# Mutating a nanobody against the molybdopterin synthase sulfur carrier subunit

The target was the bacterial molybdopterin synthase sulfur carrier subunit.

Target sequence: MLRIRFFGSIREQLQTSSIDVEYAGEETVSDLMAKLIEKGERWLILEEQDVLVAVNMTLCGKDAVINSGDELAFFPPVTGG

Starting nanobody, numbered sequentially along the chain: DVQLVESGGGLVQAGGSLRLSCAASGFTFSDYDMYWGRQAPGKGREWVSGIDDGDEFRAYASSVKGRFTISRDNAKNTLYLQMNNLKPEDTALYYCAKDNYYNYKQPLYWGQGTQVTVSS

The predicted pose of the binder on its target:
Amino acid sequence: MLRIRFFGSIREQLQTSSIDVEYAGEETVSDLMAKLIEKGERWLILEEQDVLVAVNMTLCGKDAVINSGDELAFFPPVTGG
Amino acid sequence: DVQLVESGGGLVQAGGSLRLSCAASGFTFSDYDMYWGRQAPGKGREWVSGIDDGDEFRAYASSVKGRFTISRDNAKNTLYLQMNNLKPEDTALYYCAKDNYYNYKQPLYWGQGTQVTVSS
Repeated sequence: MLRIRFFGSIREQLQTSSIDVEYAGEETVSDLMAKLIEKGERWLILEEQDVLVAVNMTLCGKDAVINSGDELAFFPPVTGG
Repeated sequence: DVQLVESGGGLVQAGGSLRLSCAASGFTFSDYDMYWGRQAPGKGREWVSGIDDGDEFRAYASSVKGRFTISRDNAKNTLYLQMNNLKPEDTALYYCAKDNYYNYKQPLYWGQGTQVTVSS
């Protein structure tokens, strides 16, 4: 299982603060994001914004490796505008 | 009107500590996720840390994790950043930020910043 939290405008757009997702062998954050984006509709915000991601409380790149039991968080971009 | 006023910056030797404060007004502080960012001379603004509205989750940039601690006191409308084991590369103008939920082009509202200078 992965725990995924959403912050700020991302949380408001998704209308959820967190989800638990079955870990299916995704290798990286970008692999997981692609799976979430496949849900369509509100989930497309993850593709439309340059979101930031943390794995286990550490900000990282989208190429970061993820494992079962990890906690992820998505944040609004710092460089807006 | 939303105001974010950072304080607590200064000059400190490497290895030292500082505690930054961000006094918030003009909005219901306890309803908003809050963040710290920083900007070193000649560089772009960098995300440093974030904390949710209920203080159930905190996250940090890899360069500061283990040394910096974000916290909030919702009763005092104040956001904090405890900075320990400071390094010269931490020298920057430090900003607090409020989530700006309805503005995709400017998702964060930033304060004016407080200068932190770490001498070697």

All structures and mutational effects described here were computed, not measured.

## 1. D33W

The CDR1 mutation D33W was predicted to diminish binding, leaving the starting design as the incumbent. Binder D33 had rested against target F7, hydrogen-bonded to the backbone of target G8 and formed a salt bridge with target R11. The mutant could not be placed reliably on the target. A bulky, neutral indole cannot replace a carboxylate opposite arginine, which probably explains the loss.

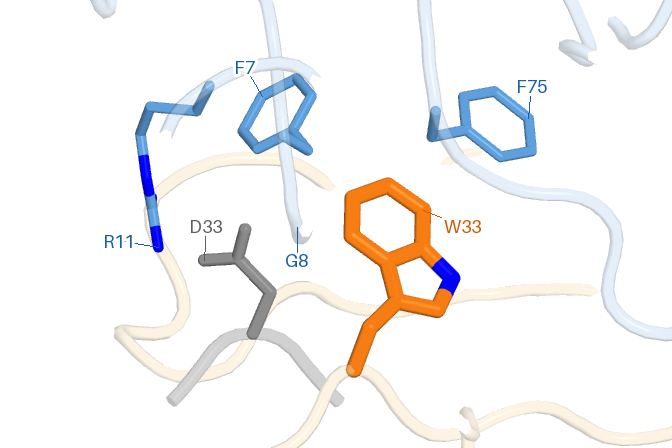
D33W, with the old side chain in gray, the new one in orange and target F7, G8, R11 and F75 in blue. In every panel, a dashed line is a polar contact in that particular model; a bond that most other predictions lack is treated as absent in the text.

## 2. F57Y

F57Y, in CDR2, was predicted to boost binding, and this mutant became the incumbent. Tyrosine kept the phenylalanine's contacts with target R5, F7, M57, E71 and A73 and added a hydrogen bond to the backbone of target M57. The gain most likely came from the hydroxyl, which could reach a polar partner while the ring kept its neighbors.

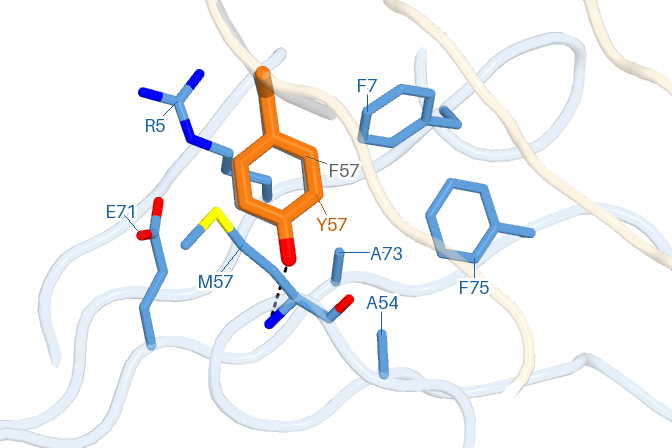
F57Y among target R5, F7, A54, M57, E71, A73 and F75.

## 3. E56D

Predicted binding was essentially unchanged by E56D in CDR2, and the mutation was not kept. Both acidic side chains only grazed target R5, so shortening the residue apparently had little to disturb.

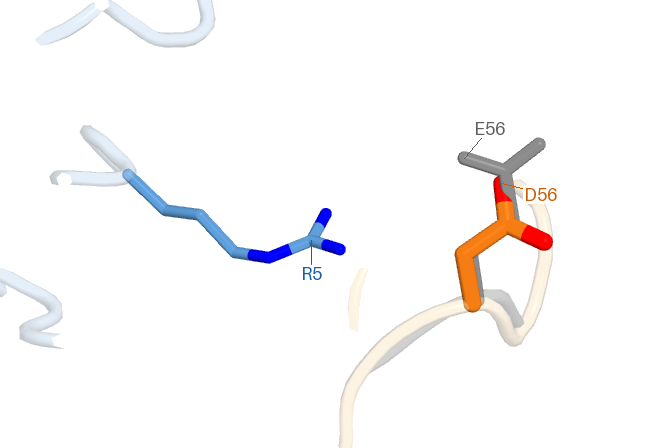
E56D beside target R5.

## 4. D99G/Y104D

The CDR3 double mutation D99G/Y104D was predicted to diminish binding sharply. In the incumbent, binder D99 lay against target G8 and S9 and hydrogen-bonded to the S9 backbone, while binder Y104 touched target Q13. The mutant gave no dependable model of the complex. Glycine removed a side chain and may have loosened the loop, and aspartate put a charge in place of a ring, but the two effects could not be separated.

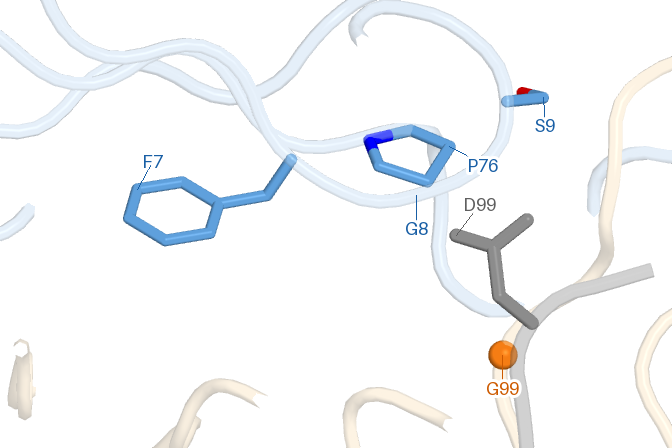
D99G with target F7, G8, S9 and P76.

## 5. Y101L

Y101L, in CDR3, left predicted binding about level, so the incumbent stood. Leucine preserved the tyrosine's contacts with target G8 and E12 but gave up its hydrogen bond to target R11. That bond seems to have contributed little, as often happens when water can satisfy the same groups.

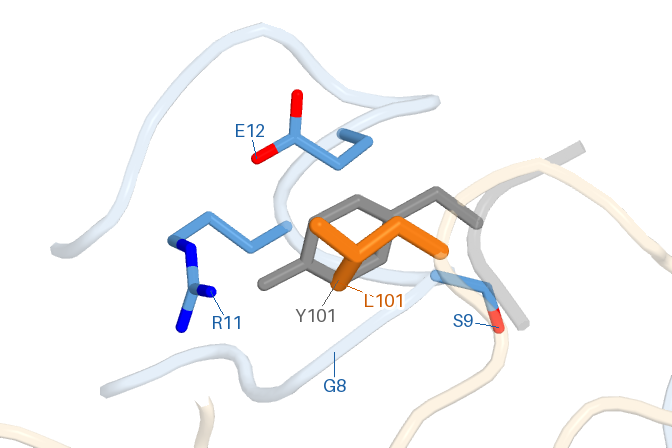
Y101L with target G8, S9, R11 and E12.

## 6. Y57K/Y101H

Together, Y57K/Y101H were predicted to diminish binding severely, and no trustworthy bound arrangement emerged. Lysine replaced the CDR2 ring that had covered target R5, F7, M57, E71 and A73 and bonded to the M57 backbone. Histidine replaced the CDR3 tyrosine beside target G8, R11 and E12. Because binder position 101 had tolerated leucine, the flexible, charged lysine was the likelier cause, although neither mutation was tested alone.

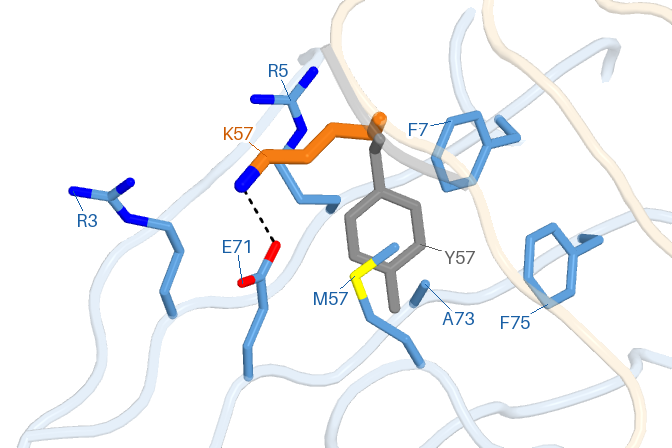
Y57K among target R3, R5, F7, M57, E71, A73 and F75.

## 7. A59W

Enlarging a CDR2 residue with A59W was predicted to diminish binding. Alanine had fitted against target M57 and F75, and tryptophan reached target L59 as well. Elsewhere, however, binder Y35 lost target F75, binder P107 lost target P77 and binder L108 lost target P76. The indole appears to have acted as a wedge, gaining local contact at the expense of the wider fit.

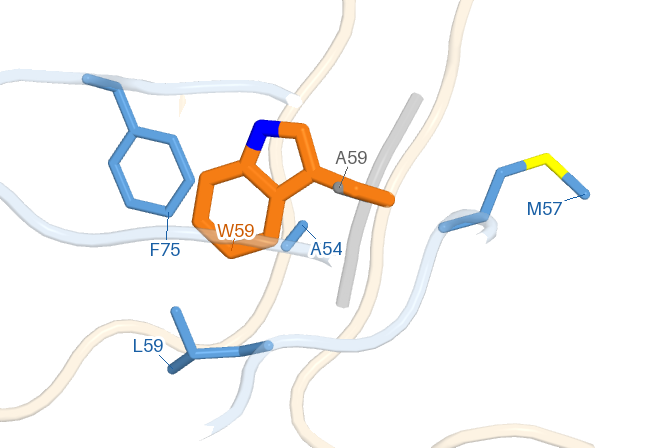
A59W with target A54, M57, L59 and F75.

## 8. Y35G/Y101L

Predicted binding was greatly diminished in the Y35G/Y101L mutant, whose position on the target was left uncertain. Binder Y35, in CDR1, had leaned on target F75 and P76, and glycine offered no side chain to cover them. Y101L alone had been neutral in the same incumbent, which pointed to removal of the Y35 ring as the damaging change.

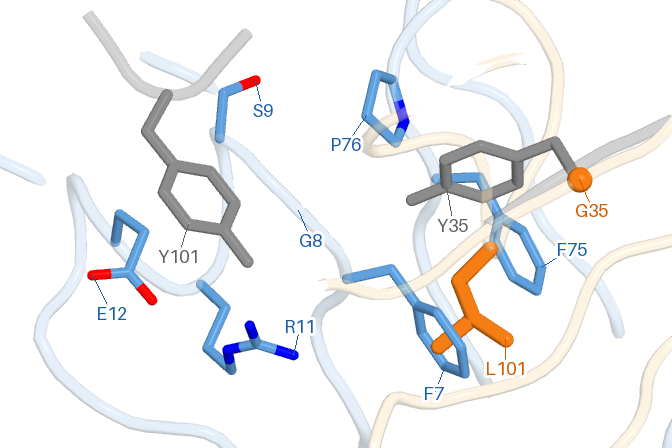
Y35G/Y101L laid onto the earlier design's pose, with target F7, G8, S9, R11, E12, F75 and P76.

## 9. D53L

The CDR2 mutation D53L was predicted to boost binding and joined F57Y in the incumbent. Aspartate and leucine each made only glancing contact with target R11, so the contacts did not explain the improvement.

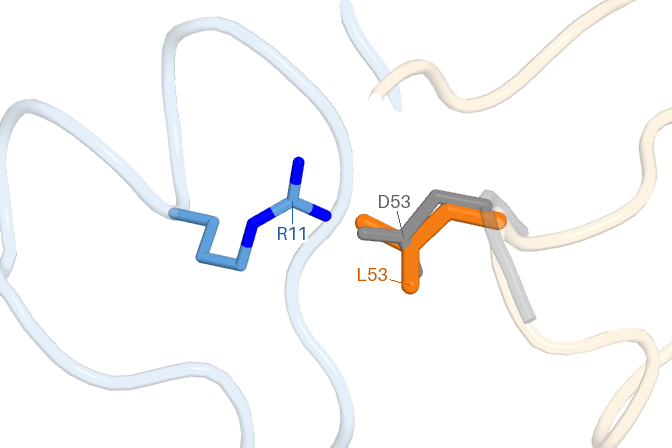
D53L beside target R11.

## 10. Y102G/L108Y

A large boost in binding was predicted for Y102G/L108Y, and both CDR3 mutations were carried forward. Binder L108 had touched only target P76. Tyrosine extended across target P76, P77 and V78 and hydrogen-bonded to the P76 backbone. Binder Y102 had merely brushed target E12, and glycine there made no lasting contact.

Aromatic rings sit well against proline, and a hydroxyl can donate to its backbone carbonyl. Y108 was therefore a plausible source of the gain, though this mutant could not exclude an effect of G102 on the shape of the loop.

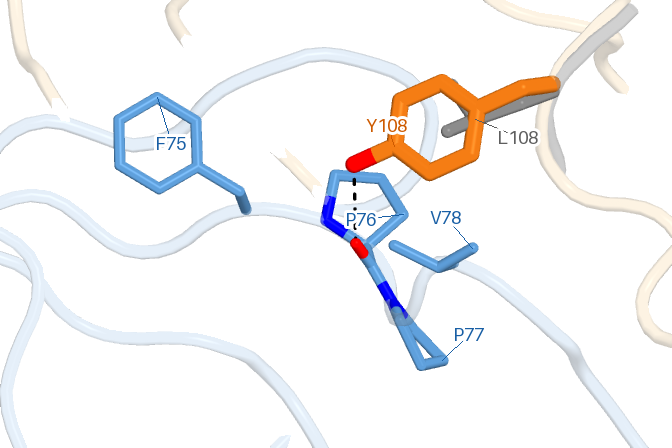
L108Y with target F75, P76, P77 and V78.

## 11. Y108M

Y108M was predicted to diminish binding steeply relative to the new incumbent. Methionine still touched target P76, but the backbone hydrogen bond and the contacts with target P77 and V78 disappeared. Neighboring binder P107 also lost target P76. With G102 still present, this mutant isolated the value of the tyrosine and suggested that hydrophobic character alone was insufficient here.

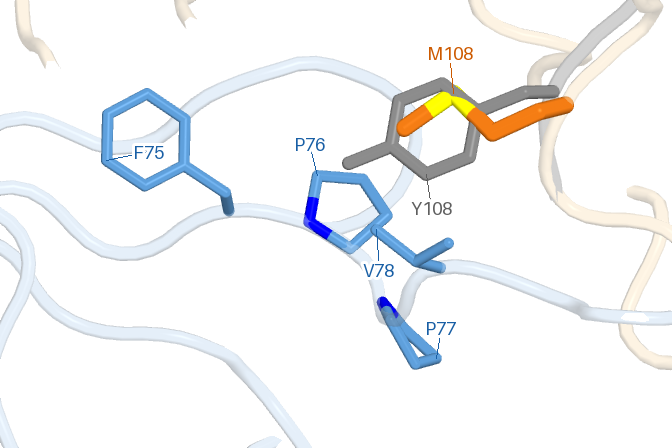
Y108M with target F75, P76, P77 and V78.

## 12. Y101L

Applied to the updated incumbent, Y101L made no appreciable difference to predicted binding and was not adopted. Tyrosine and leucine both lay against target G8 and E12, and in this background the tyrosine already lacked its hydrogen bond to target R11. Either side chain seemed able to supply the modest coverage this site needed.

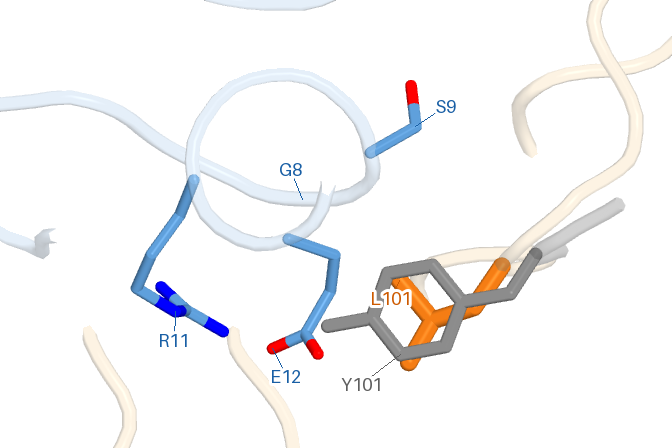
Y101L beside target G8, S9, R11 and E12.

## 13. Y57W

Exchanging one aromatic residue for another, Y57W was predicted to diminish binding. Tryptophan retained target R5, F7, M57 and A73 and picked up A54 and F75, but it lost target E71 and the hydrogen bond to the M57 backbone. Binder Y35 also parted from target F7. Tyrosine had now surpassed both phenylalanine and tryptophan, suggesting that a well-placed hydroxyl mattered more than ring size.

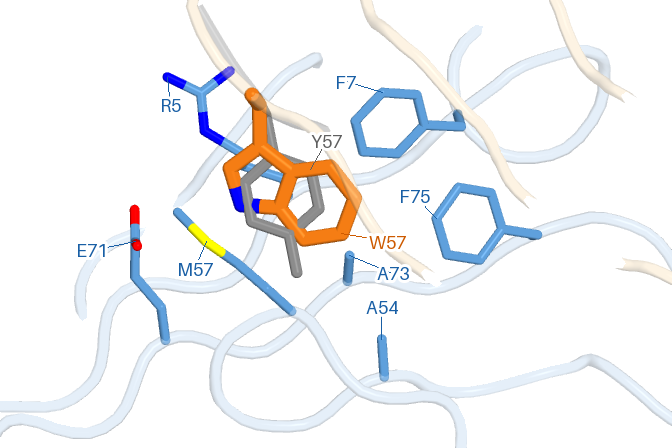
Y57W among target R5, F7, A54, M57, E71, A73 and F75.

## 14. Y35D

Y35D, in CDR1, was predicted to diminish binding. The incumbent's tyrosine lay against target F7 and F75, whereas aspartate scarcely reached F75. A hydrogen bond gained between binder D99 and the backbone of target G8 did not make up the difference. A short, charged side chain was probably a poor partner for these nonpolar rings.

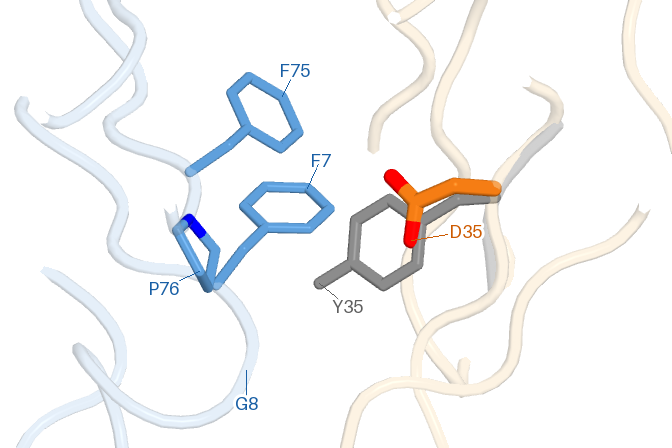
Y35D with target F7, G8, F75 and P76.

## 15. Y108K

With Y108K, binding was predicted to diminish drastically. Lysine made no persistent contact with the target, forfeiting the tyrosine's hydrogen bond and its coverage of target P76, P77 and V78. The disturbance spread: binder Y35 lost target F7, and binder framework residues R45 and W47 lost target V78 and F75, respectively, although binder Y57 gained target F75. This nonpolar stretch presumably offered little to draw a charged amine out of water.

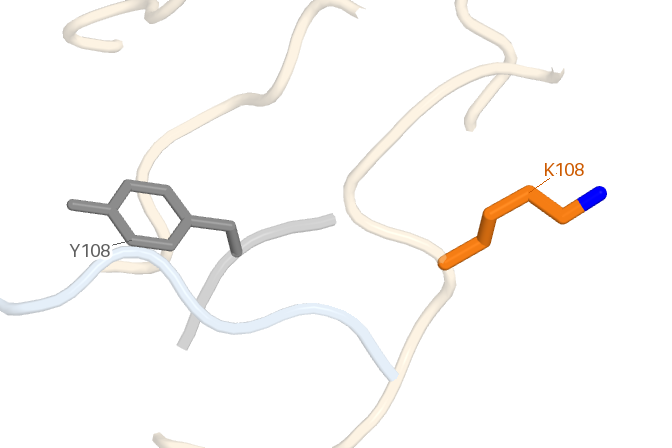
Y108K, with the old binder laid onto the new pose and no target residue near enough to be drawn.

## 16. I51D/Y104T

I51D/Y104T was predicted to diminish binding by a wide margin. In CDR2, binder I51 had only skimmed target F7, and aspartate held no stable contact. In CDR3, threonine traded the tyrosine's marginal touch on target Q49 for contact with target Q13. Binder Y35 also lost target F7.

These modest changes did not readily account for so large an effect. Position 51 usually points into a nanobody's core, where a charge could unsettle CDR2, but neither mutation was examined separately.

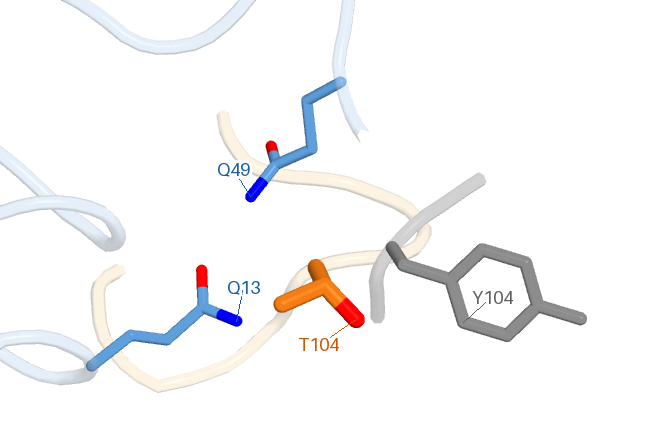
Y104T with target Q13 and Q49.

## 17. Y35L

Diminished binding was the prediction for Y35L. Leucine failed to maintain the tyrosine's contacts with target F7 and F75, while binder R45 lost target V78 and binder A59 lost target F75. Since a nonpolar replacement fell short just as a charged one had, the site probably depended on the reach and flat face of the ring.

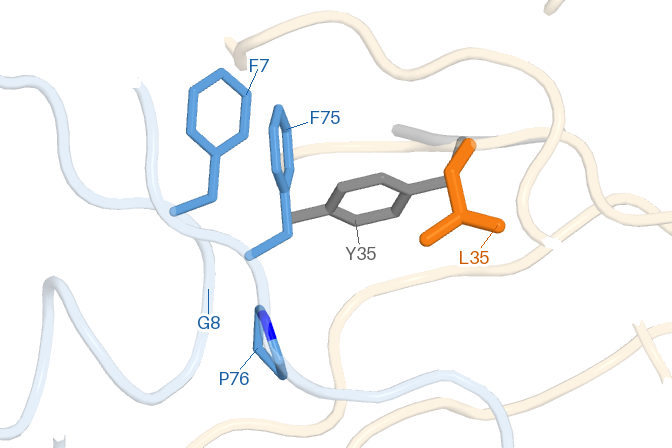
Y35L with target F7, G8, F75 and P76.

## 18. E56Y/Y108M

The E56Y/Y108M pair was predicted to diminish binding greatly. In CDR2, tyrosine gave up the glutamate's faint contact with target R5 and found no regular partner. In CDR3, methionine again kept only target P76, without the hydrogen bond. Binder Y35 lost target F7, and binder P107 lost target P76. Y108M alone had been very costly, and E56Y showed no sign of rescuing it.

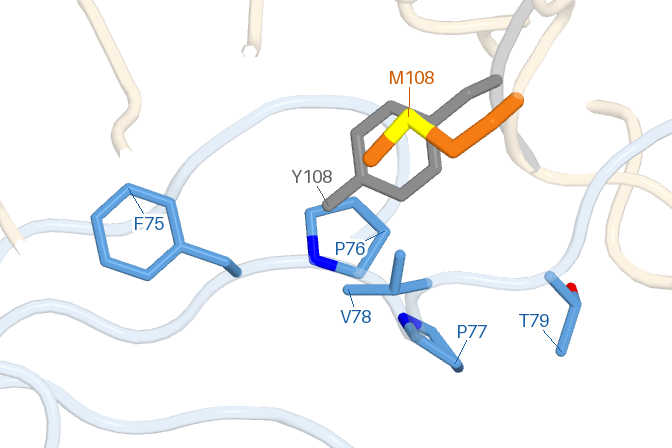
Y108M with target F75, P76, P77, V78 and T79.

## The best design and what the target favored

The best design was mutant 10, which carried D53L/F57Y/Y102G/L108Y. Together these mutations were predicted to boost binding greatly over the starting nanobody, and the interface was modelled with confidence.

Final sequence: DVQLVESGGGLVQAGGSLRLSCAASGFTFSDYDMYWGRQAPGKGREWVSGIDLGDEYRAYASSVKGRFTISRDNAKNTLYLQMNNLKPEDTALYYCAKDNYGNYKQPYYWGQGTQVTVSS

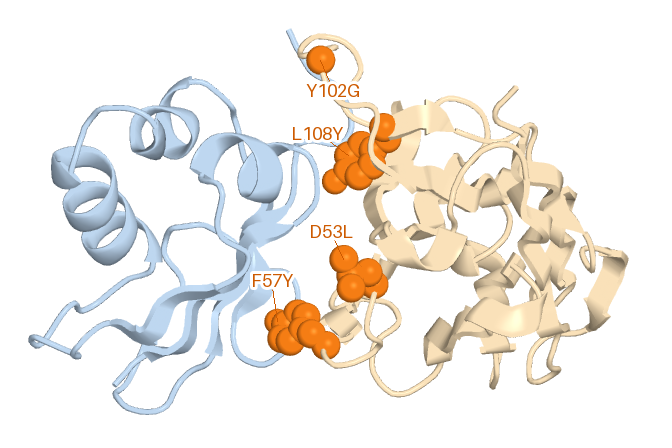
The whole final complex, with the target in pale blue, the binder in pale orange and the side chains that differ from the start as orange spheres.

The predictions favored tyrosine at binder positions 35, 57 and 108. Y35 met the rings of target F7 and F75, Y57 covered the patch around target F7, M57 and A73, and Y108 lay along target P76 to V78. Y57 and Y108 each combined ring contact with a hydrogen bond to the target backbone. Aspartate was preferred to tryptophan at binder position 33, opposite target R11, as was the small alanine at position 59.

The binder framework supplied further contacts that no mutant tested: W47 against target L52, L59, F75 and V78, Y60 pairing its backbone with target M57 and L59, and K65 bonding to target T58. Binder position 56 tolerated aspartate and position 101 leucine. Leucine was favored at binder position 53 for no evident reason, and the separate value of G102 remained unknown.

The predictions argued against bulk at binder positions 33 and 59, tryptophan at 57, and aliphatic or charged replacements at 35 and 108. They also disfavored D99G/Y104D, Y57K/Y101H, Y35G/Y101L and I51D/Y104T as pairs. Overall, they favored rings that covered the target's nonpolar surface and reached its backbone without displacing neighboring contacts.